# Sequence edits at a nanobody interface with UPF0102 protein GCM10011511_10800

The target is UPF0102 protein GCM10011511_10800, from Bacteroidota.

Target sequence: MPSNTEIGSRGEMLAAQWLTKQGFDILKRNFRHGRYEVDIIAGRNAILHFIEVKSRRSITYGHPEESISRKKLEHILQGAAGWLCQWPGYRRVQYDVLAITIRNGAPPEYAFFEDVYL

Starting nanobody, numbered sequentially rather than by an antibody scheme: QVQLQESGGGLVQAGGSLRLSCAASGRTSSILAVGWFRKAPGKEREFVAAINWSDGSTYYADSVKGRFAFSRDNAKNTVYLQMNSLKPEDTAVYYCVALALLVSRRSGFSGEFYWGQGTQVTVSS

A model of the two together, with the target as the first chain:
């Protein structure tokens, strides 16, 4: 059975691949500011998406919008803001969750929750 | 929400200097970063420089590094772009941009980009 580290690494790779197929431009992976990290920053349709990737074997999804605190998101946005100004053509930054269920012998399942509110 | 007004553009000879200003008004306490982009005919919009409001860190495109200097005047909610050693390829409309925090009852919070109208910089050879 794969370790939690291997599941997380595979989940982030699967997320990037899936998002590319959905028409996103992947701008940054594992963006860090202070002690906080955003898994993927991606652009589509003039929107910058901060995407948290949740990968697991569980068949039951929690409420993904409750896993990201307002303080974390605000802190990251404040720290990333200057860096974000480097990307032309965007009008809005929003926060999303991409949940990926990984099972042996089955294709991964994807659930994408856009514009998550805390 | 946030309004931006650029000034300082004009015509200058190659090797010369200009200082662009971007004054912010409205809900300026929500500003997280300010930057400059430029658009030349036949080219896509290009990043020039930015400053993060929280820690003052600055970012420059490789094409302007060492020639352009970004600064701000916190008392006036104004940022400046000092442009030295100008070249004909610096000719463009320069746009000020701000990223500001938007908080709403319905959606929580997000970032929004606000753009100025642009100021023309023309560098003659």
């Amino acid at each position: 059975m794969p370790s939690n580290t291997e599941i997380g690494s595979r989940g982030e790779m699967l997320a990037a691949q899936w998002l590319t197929k959905q028409g996103f431009d992947i701008l940054k992976r594992n963006f860090r500011h202070g002690r906080y990290e955003v898994d993927i920053i991606a652009g589509r349709n003039a929107i910058l998406h901060f995407i948290e990737v949740k990968s697991r074997r569980s068949i039951t999804y929690g409420h993904p919008e409750e896993s990201i605190s307002r303080k974390k998101l605000e802190h990251i946005l404040q720290g990333a803001a200057g860096w974000l100004c480097q990307w032309p053509g965007y009008r809005r930054v929003q926060y999303d969750v991409l949940a990926i269920t990984i099972r042996n012998g089955a294709p991964p399942e994807y659930a994408f929750f856009e514009d998550v509110y805390l | 929400q946030v309004q931006l007004q650029e000034s300082g553009g004009g015509l200058v000879q190659a090797g010369g200097s200009l200082r662009l200003s971007c004054a912010a008004s409205g809900r300026t306490s929500s500003i997280l970063a300010v930057g400059w982009f430029r658009k030349a005919p036949g080219k896509e919009r290009e990043f020039v420089a930015a400053i993060n409001w929280s820690d003052g860190s600055t970012y420059y495109a490789d094409s302007v590094k060492g020639r352009f200097a970004f600064s701000r005047d916190n008392a006036k909610n104004t940022v400046y772009l000092q442009m030295n050693s100008l070249k004909p390829e610096d000719t463009a409309v320069y746009y000020c941009v701000a990223l500001a925090l938007l908080v709403s009852r319905r959606s929580g919070f997000s970032g929004e980009f606000y753009w100025g109208q642009g100021t023309q910089v023309t560098v003659s050879s």

Structures and effects alike are computed: each effect is a structure prediction model's judgement of the interface, and no experiment confirms it.

## 1. Ala33→Phe with Phe113→Leu

This mutant joins Ala33→Phe in CDR1 to Phe113→Leu in CDR3, and the modelled interface deteriorates greatly. The reference, here the starting design, stays. In it, Ala33 packs against the target's Ala81, while Phe113 covers Leu48, Cys85, Tyr90, Arg91, Arg92 and Val93 and pairs with Arg91 through the backbone. The model finds no reliable placement for the mutant. Phe33 is perhaps too bulky for its site, but the two edits cannot be separated.

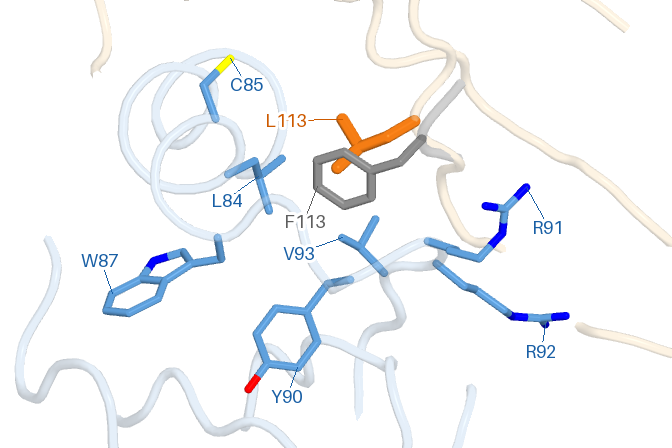
Phe113→Leu near the target's Cys85, Tyr90, Arg91 and Val93, with the old side chain in gray, the new one in orange and target residues in blue. In every panel, a dashed line is a polar contact in that particular model; the description keeps to bonds found in a majority of the models.

## 2. Leu32→Val with Asn52→Asp

Leu32→Val in CDR1 and Asn52→Asp in CDR2 are together predicted to be harmful, and the reference is kept. Leu32 rests on the target's Leu77 and Gln78, and the Asn52 side chain hydrogen-bonds to the backbone of Gln78 and Gly79. The mutant's pose is too uncertain to show what replaces these contacts. Valine is smaller and aspartate adds a negative charge; either change could contribute.

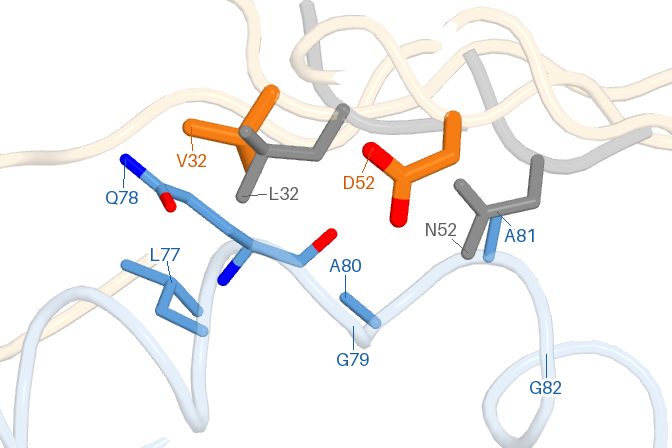
Asn52→Asp and Leu32→Val beside the target's Leu77, Gln78 and Gly79.

## 3. Tyr59→Phe

Tyr59→Phe, a single edit in CDR2, is predicted to be harmless, leaving the reference in place. Both rings pack on the target's Gly82 and Trp83, so the tyrosine hydroxyl probably contributes little. Elsewhere, Asp55 gains a hydrogen bond to the target's His33, while Ser110 loses one to Arg92 and Leu32 loses its packing on Gln78.

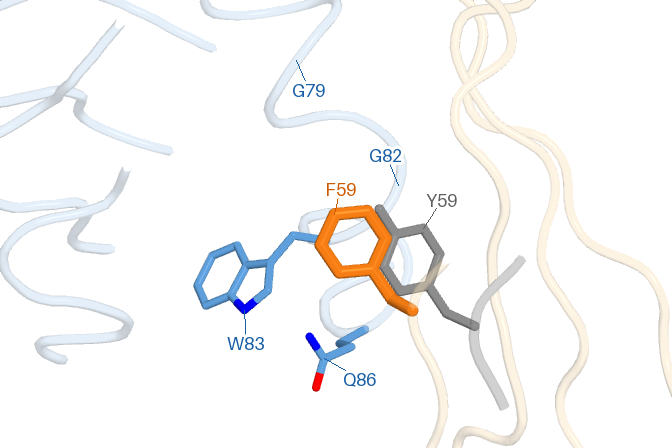
Tyr59→Phe over the target's Gly82 and Trp83.

## 4. Ala33→His

With Ala33→His as the only edit, predicted affinity is lower, and the reference keeps its alanine. Ala33 makes a small apolar contact with the target's Ala81. His33 has no trustworthy modelled position, so its own contacts remain unknown. A larger, more polar side chain probably suits this site poorly.

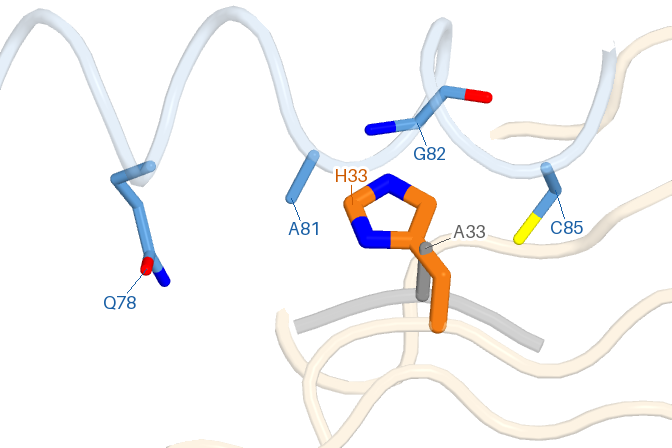
Ala33→His near the target's Ala81 and Cys85.

## 5. Leu99→Ile

Leu99→Ile in CDR3 leaves the modelled interface essentially unchanged, and is not carried forward. Leu99 packs on the target's Ala81 and Leu84; Ile99 keeps only Leu84. Some packing by Leu32 and Phe37 also disappears. The two side chains are similarly sized and equally apolar, which may be why the swap is tolerated.

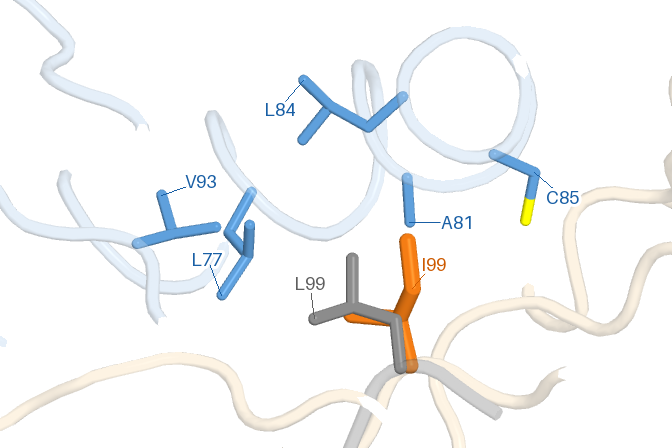
Leu99→Ile facing the target's Ala81 and Leu84.

## 6. Ala50→Lys, Ser54→Asp, Tyr59→Ile and Phe113→Leu

This mutant combines three CDR2 edits, Ala50→Lys, Ser54→Asp and Tyr59→Ile, with Phe113→Leu in CDR3. It is predicted to be strongly harmful, so the reference stands. Ala50 and Ser54 make only slight contacts in the reference, whereas Tyr59 packs on the target's Gly82 and Trp83 and Phe113 spans Cys85 and the strand at Arg91 to Val93. Two aromatic rings are lost and two charges arrive, but no confident structure shows which matters most.

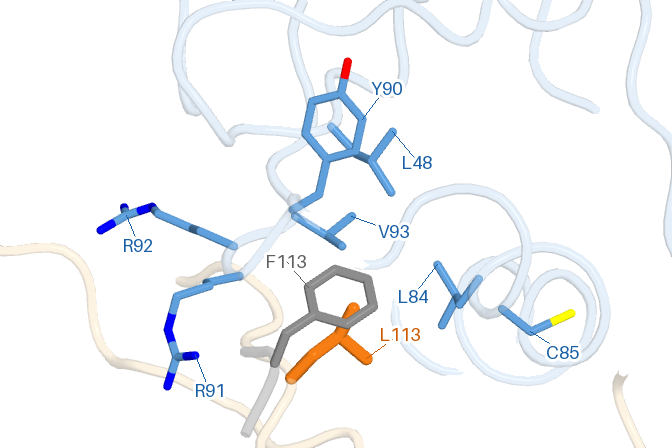
Phe113→Leu near the target's Leu48, Cys85, Tyr90 and Arg92.

## 7. Ala50→Glu, Tyr59→Ala, Ser107→Tyr and Ser110→Gly

Ala50→Glu and Tyr59→Ala in CDR2, with Ser107→Tyr and Ser110→Gly in CDR3, are jointly predicted to be harmless; none is retained. Glu50 packs on the target's Gly82, but Ala59 gives up the packing on Gly82 and Trp83. Tyr107 gains a backbone hydrogen bond to Arg92, while Ser110's hydrogen bond and Glu112's salt bridge to that same arginine vanish. Gains and losses may offset one another.

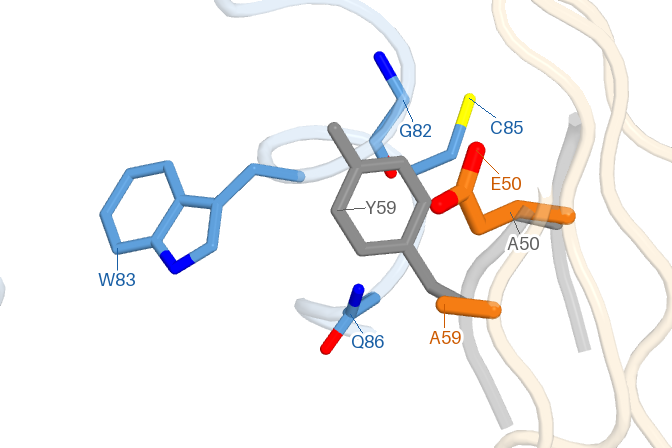
Ala50→Glu and Tyr59→Ala around the target's Gly82, Trp83 and Gln86.

## 8. Ala50→Val, Asp55→Glu, Leu99→Lys and Ser110→Thr

This mutant carries Ala50→Val and Asp55→Glu in CDR2, and Leu99→Lys and Ser110→Thr in CDR3. Predicted affinity is much lower, and the reference is unchanged. Leu99 packs on the target's Ala81 and Leu84, an apolar patch where lysine would place a positive charge. That is a plausible cause, though the pose is unreliable and the four edits are inseparable.

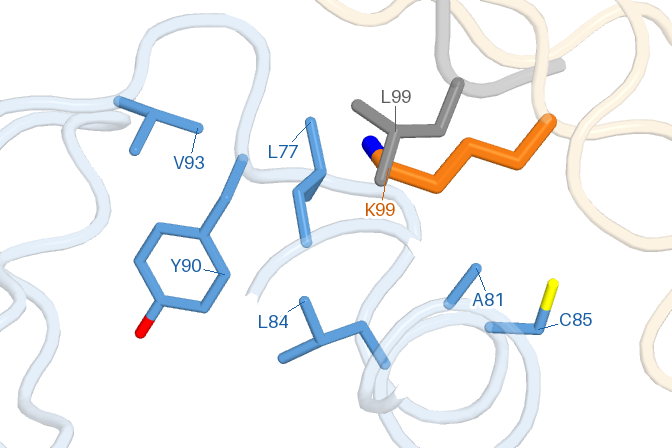
Leu99→Lys near the target's Ala81, Leu84 and Cys85.

## 9. Leu32→Phe, Leu101→Tyr, Ser107→Val and Phe109→Ile

Leu32→Phe in CDR1 joins Leu101→Tyr, Ser107→Val and Phe109→Ile in CDR3, and the modelled interface deteriorates. The reference holds. There, Leu101 packs on the target's Glu74, and Phe109 lies across Arg70, Leu73 and Glu74. Isoleucine lacks the aromatic face of Phe109, a possible reason for the decline, but the mutant has no dependable pose to confirm it.

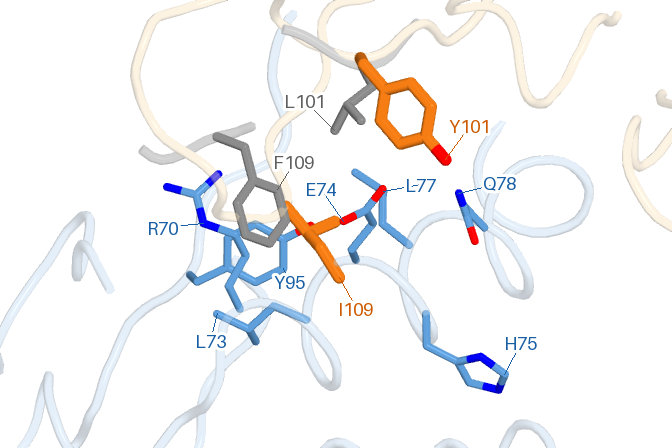
Phe109→Ile and Leu101→Tyr by the target's Arg70, Leu73 and Glu74, with the mutant laid onto the earlier design's pose.

## 10. Leu32→Ile, Leu101→His, Ser107→Val and Phe109→Trp

Here Leu32→Ile, Leu101→His, Ser107→Val and Phe109→Trp are together predicted to be harmful, so the reference remains. Ile32 preserves the packing on the target's Leu77 and Gln78. Trp109 even extends Phe109's contacts to Tyr117 and Leu118 and adds a backbone hydrogen bond to Asp115. His101, however, loses Leu101's packing on Glu74. The contacts alone do not explain the result.

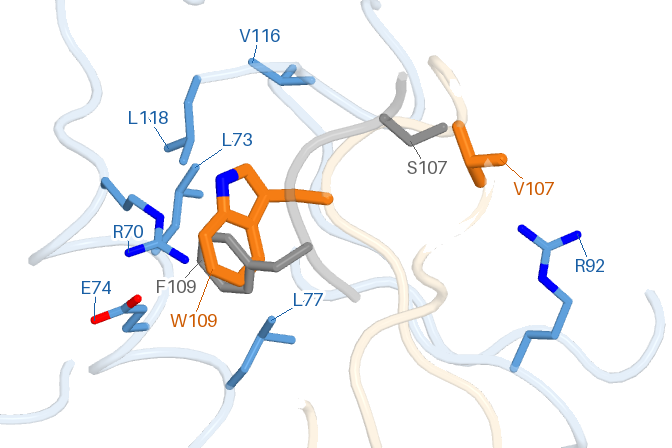
Phe109→Trp and Ser107→Val near the target's Arg70, Leu73, Glu74 and Leu118.

## 11. Gly35→Ala with Ser110→Thr

Gly35→Ala in CDR1 and Ser110→Thr in CDR3 are together predicted to be helpful, and both enter the reference. Gly35 has no steady target contact; Ala35 packs on the target's Cys85. Thr110 touches Arg91 and Arg92 only lightly, without Ser110's hydrogen bond to Arg92. The binder also shifts: Phe109 now pairs with Val93 through the backbone, while Glu112 loses its salt bridge with Arg92. The added methyl at position 35 may help fill an apolar spot, but the pair does not isolate its effect.

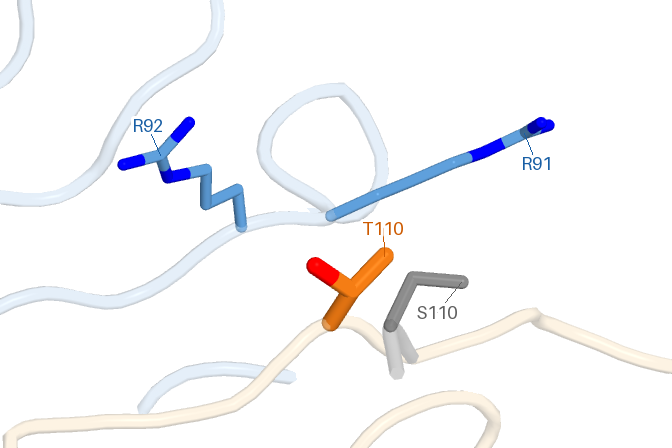
Ser110→Thr beside the target's Arg91 and Arg92, with the old binder laid onto the new pose.

## 12. Gly111→Leu

Gly111→Leu, a lone CDR3 edit, raises predicted affinity and joins the reference. Gly111 contributes only a backbone hydrogen bond with the target's Arg91. Leu111 keeps it and adds packing on Tyr90, Arg91 and Val93. The gain outweighs the loss of Asp55's hydrogen bond to His33, probably because the new side chain supplies apolar contact where glycine has none.

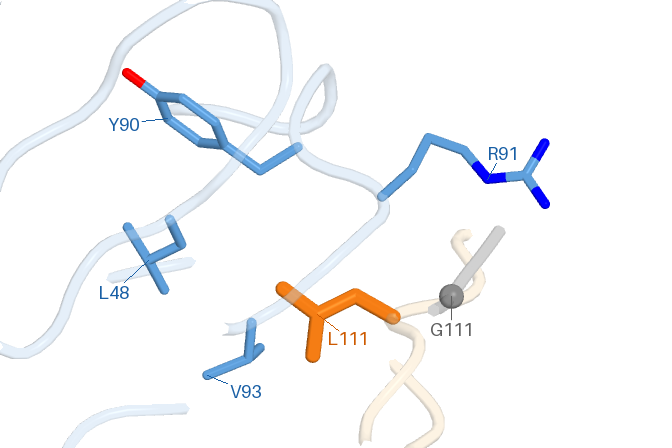
Gly111→Leu against the target's Tyr90, Arg91 and Val93.

## 13. Asn52→Ser with Tyr59→Trp

The CDR2 pair Asn52→Ser and Tyr59→Trp makes no real difference to the modelled interface, and the reference does not adopt it. The Asn52 side chain hydrogen-bonds to the backbone of the target's Gly79 and Gly82; Ser52 merely grazes Gln78. Trp59 keeps the packing on Gly82 and Trp83, and Phe109 now reaches Tyr117. The retained aromatic packing may compensate for the lost hydrogen bonds.

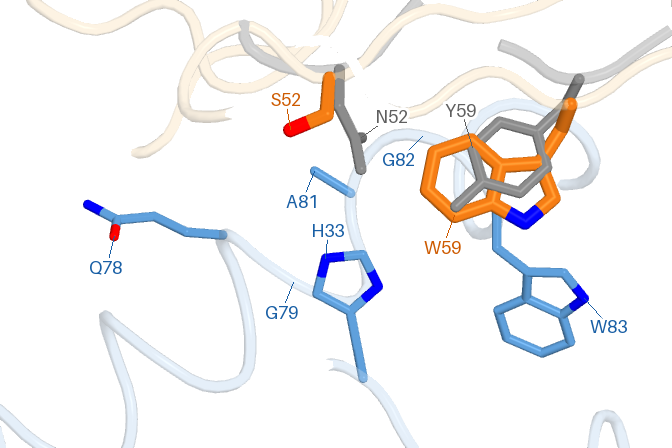
Tyr59→Trp and Asn52→Ser near the target's Gly79, Gly82 and Trp83.

## 14. Ala33→Asn, Ala35→Gly, Val103→Ile and Thr110→Ser

Ala33→Asn and Ala35→Gly in CDR1, with Val103→Ile and Thr110→Ser in CDR3, are predicted to be strongly harmful as a group. The reference is therefore retained. Asn33 still packs on the target's Ala81 and adds a side-chain hydrogen bond to its backbone, and Ile103 gains packing on Glu74. Against this, Gly35 abandons Cys85, as does Leu99. Lost apolar contact around Cys85 may contribute, though it hardly accounts for so large a drop.

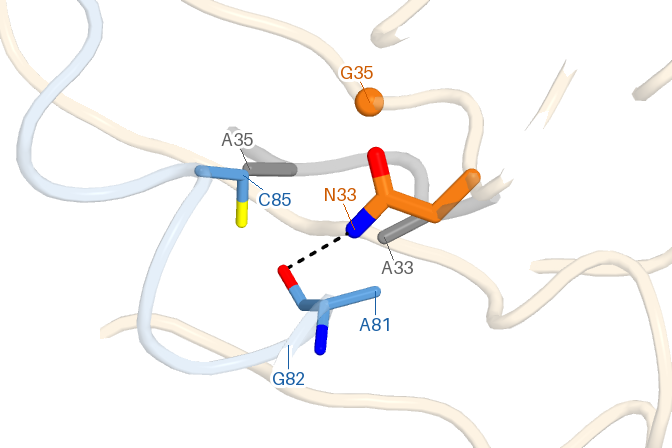
Ala33→Asn and Ala35→Gly near the target's Ala81, Gly82 and Cys85.

## 15. Ala33→Gly, Phe109→Asn, Glu112→Ile and Phe113→Leu

With Ala33→Gly in CDR1 and Phe109→Asn, Glu112→Ile and Phe113→Leu in CDR3, the modelled interface deteriorates greatly; none of these edits is kept. Asn109 retains the backbone pairing with the target's Val93 but loses Phe109's packing on Arg70, Leu73, Glu74 and Leu77. Gly33 only brushes Ala81, while Leu113 still packs on Pro88 as Phe113 does. The small, polar asparagine probably cannot replace the phenylalanine ring, although its separate effect is untested.

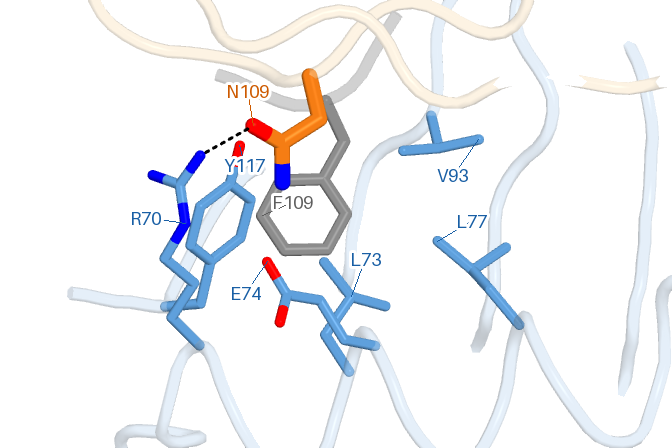
Phe109→Asn near the target's Arg70, Leu73, Glu74 and Leu77.

## 16. Glu112→Trp

Glu112→Trp alone is predicted to be harmless, and the reference keeps its glutamate. In this pose Glu112 only grazes the target's Arg91, and Trp112 has no steady contact at all. Little interaction is therefore at stake.

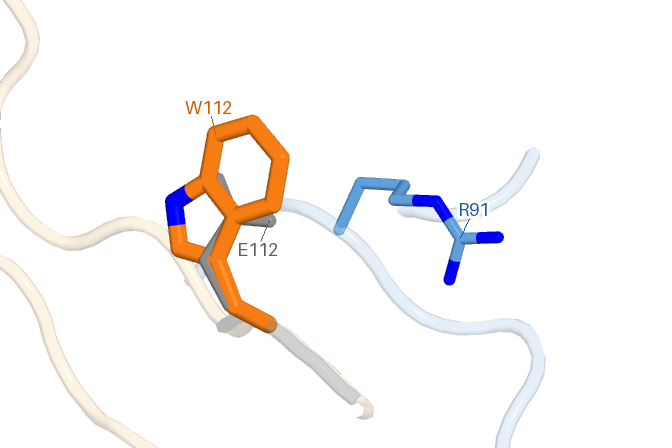
Glu112→Trp near the target's Arg91.

## 17. Leu32→Ile, Asn52→Ser, Tyr59→Trp and Glu112→Trp

Combining Leu32→Ile, Asn52→Ser, Tyr59→Trp and Glu112→Trp improves the modelled interface, and all four edits enter the reference. Ile32 keeps the packing on the target's Ala81 but not on Leu77. Ser52 this time preserves the hydrogen bonds to the backbone of Gly79 and Gly82, and Trp59 adds His33 to its packing on Gly82 and Trp83. Trp112 again makes no steady contact. Wider aromatic packing may help, but the benefit belongs to the combination: the position 52 and 59 pair, and Trp112 alone, each make no clear difference earlier.

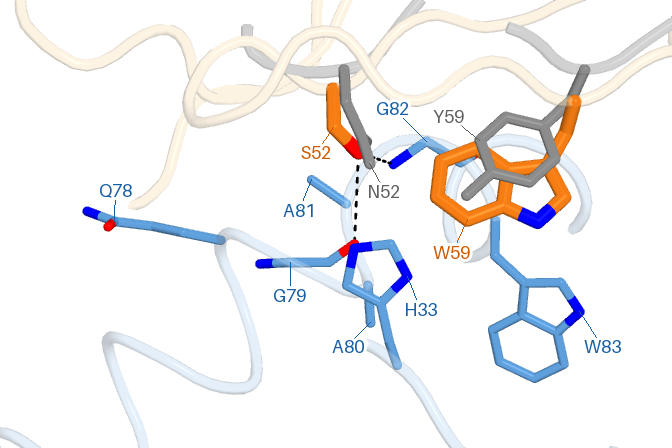
Asn52→Ser and Tyr59→Trp near the target's His33, Gly79, Gly82 and Trp83.

This last mutant is the overall best, with a predicted interface far better than that of the starting design.

Final sequence: QVQLQESGGGLVQAGGSLRLSCAASGRTSSIIAVAWFRKAPGKEREFVAAISWSDGSTWYADSVKGRFAFSRDNAKNTVYLQMNSLKPEDTAVYYCVALALLVSRRSGFTLWFYWGQGTQVTVSS

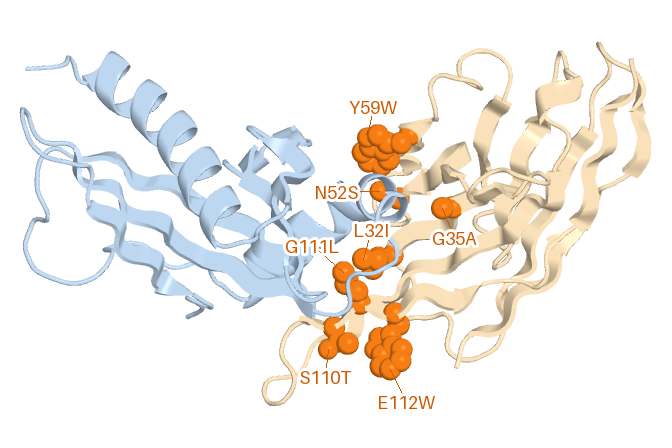
The whole final complex, with the target in pale blue, the binder in pale orange and the side chains that differ from the start as orange spheres.

## What this target wants from a binder

The predictions favor a largely apolar surface over the target's helix from Arg70 to Gln86 and the neighbouring Tyr90 to Val93 segment. Position 111 gives the clearest lesson: leucine adds packing that glycine cannot. Position 33 favors alanine; histidine alone is harmful, and phenylalanine, asparagine and glycine appear only in losing groups. Alanine at 35 looks useful beside Cys85, though it is never tested alone.

Phenylalanine remains the safest choice at 109 and 113, since every group replacing either one loses, but no single edit proves the point. Position 59 accepts tyrosine, phenylalanine or tryptophan, and even alanine in one harmless group. At 52, a small polar side chain that can reach the helix backbone suits the site; aspartate appears only in a losing pair. Apolar leucine or isoleucine serves at 99, and lysine there is a suspect in a large loss. Position 112 has little influence in the later pose.

The predictions therefore advise against bulk at 33, and suggest caution about charge at 99 and about giving up the rings at 109 and 113.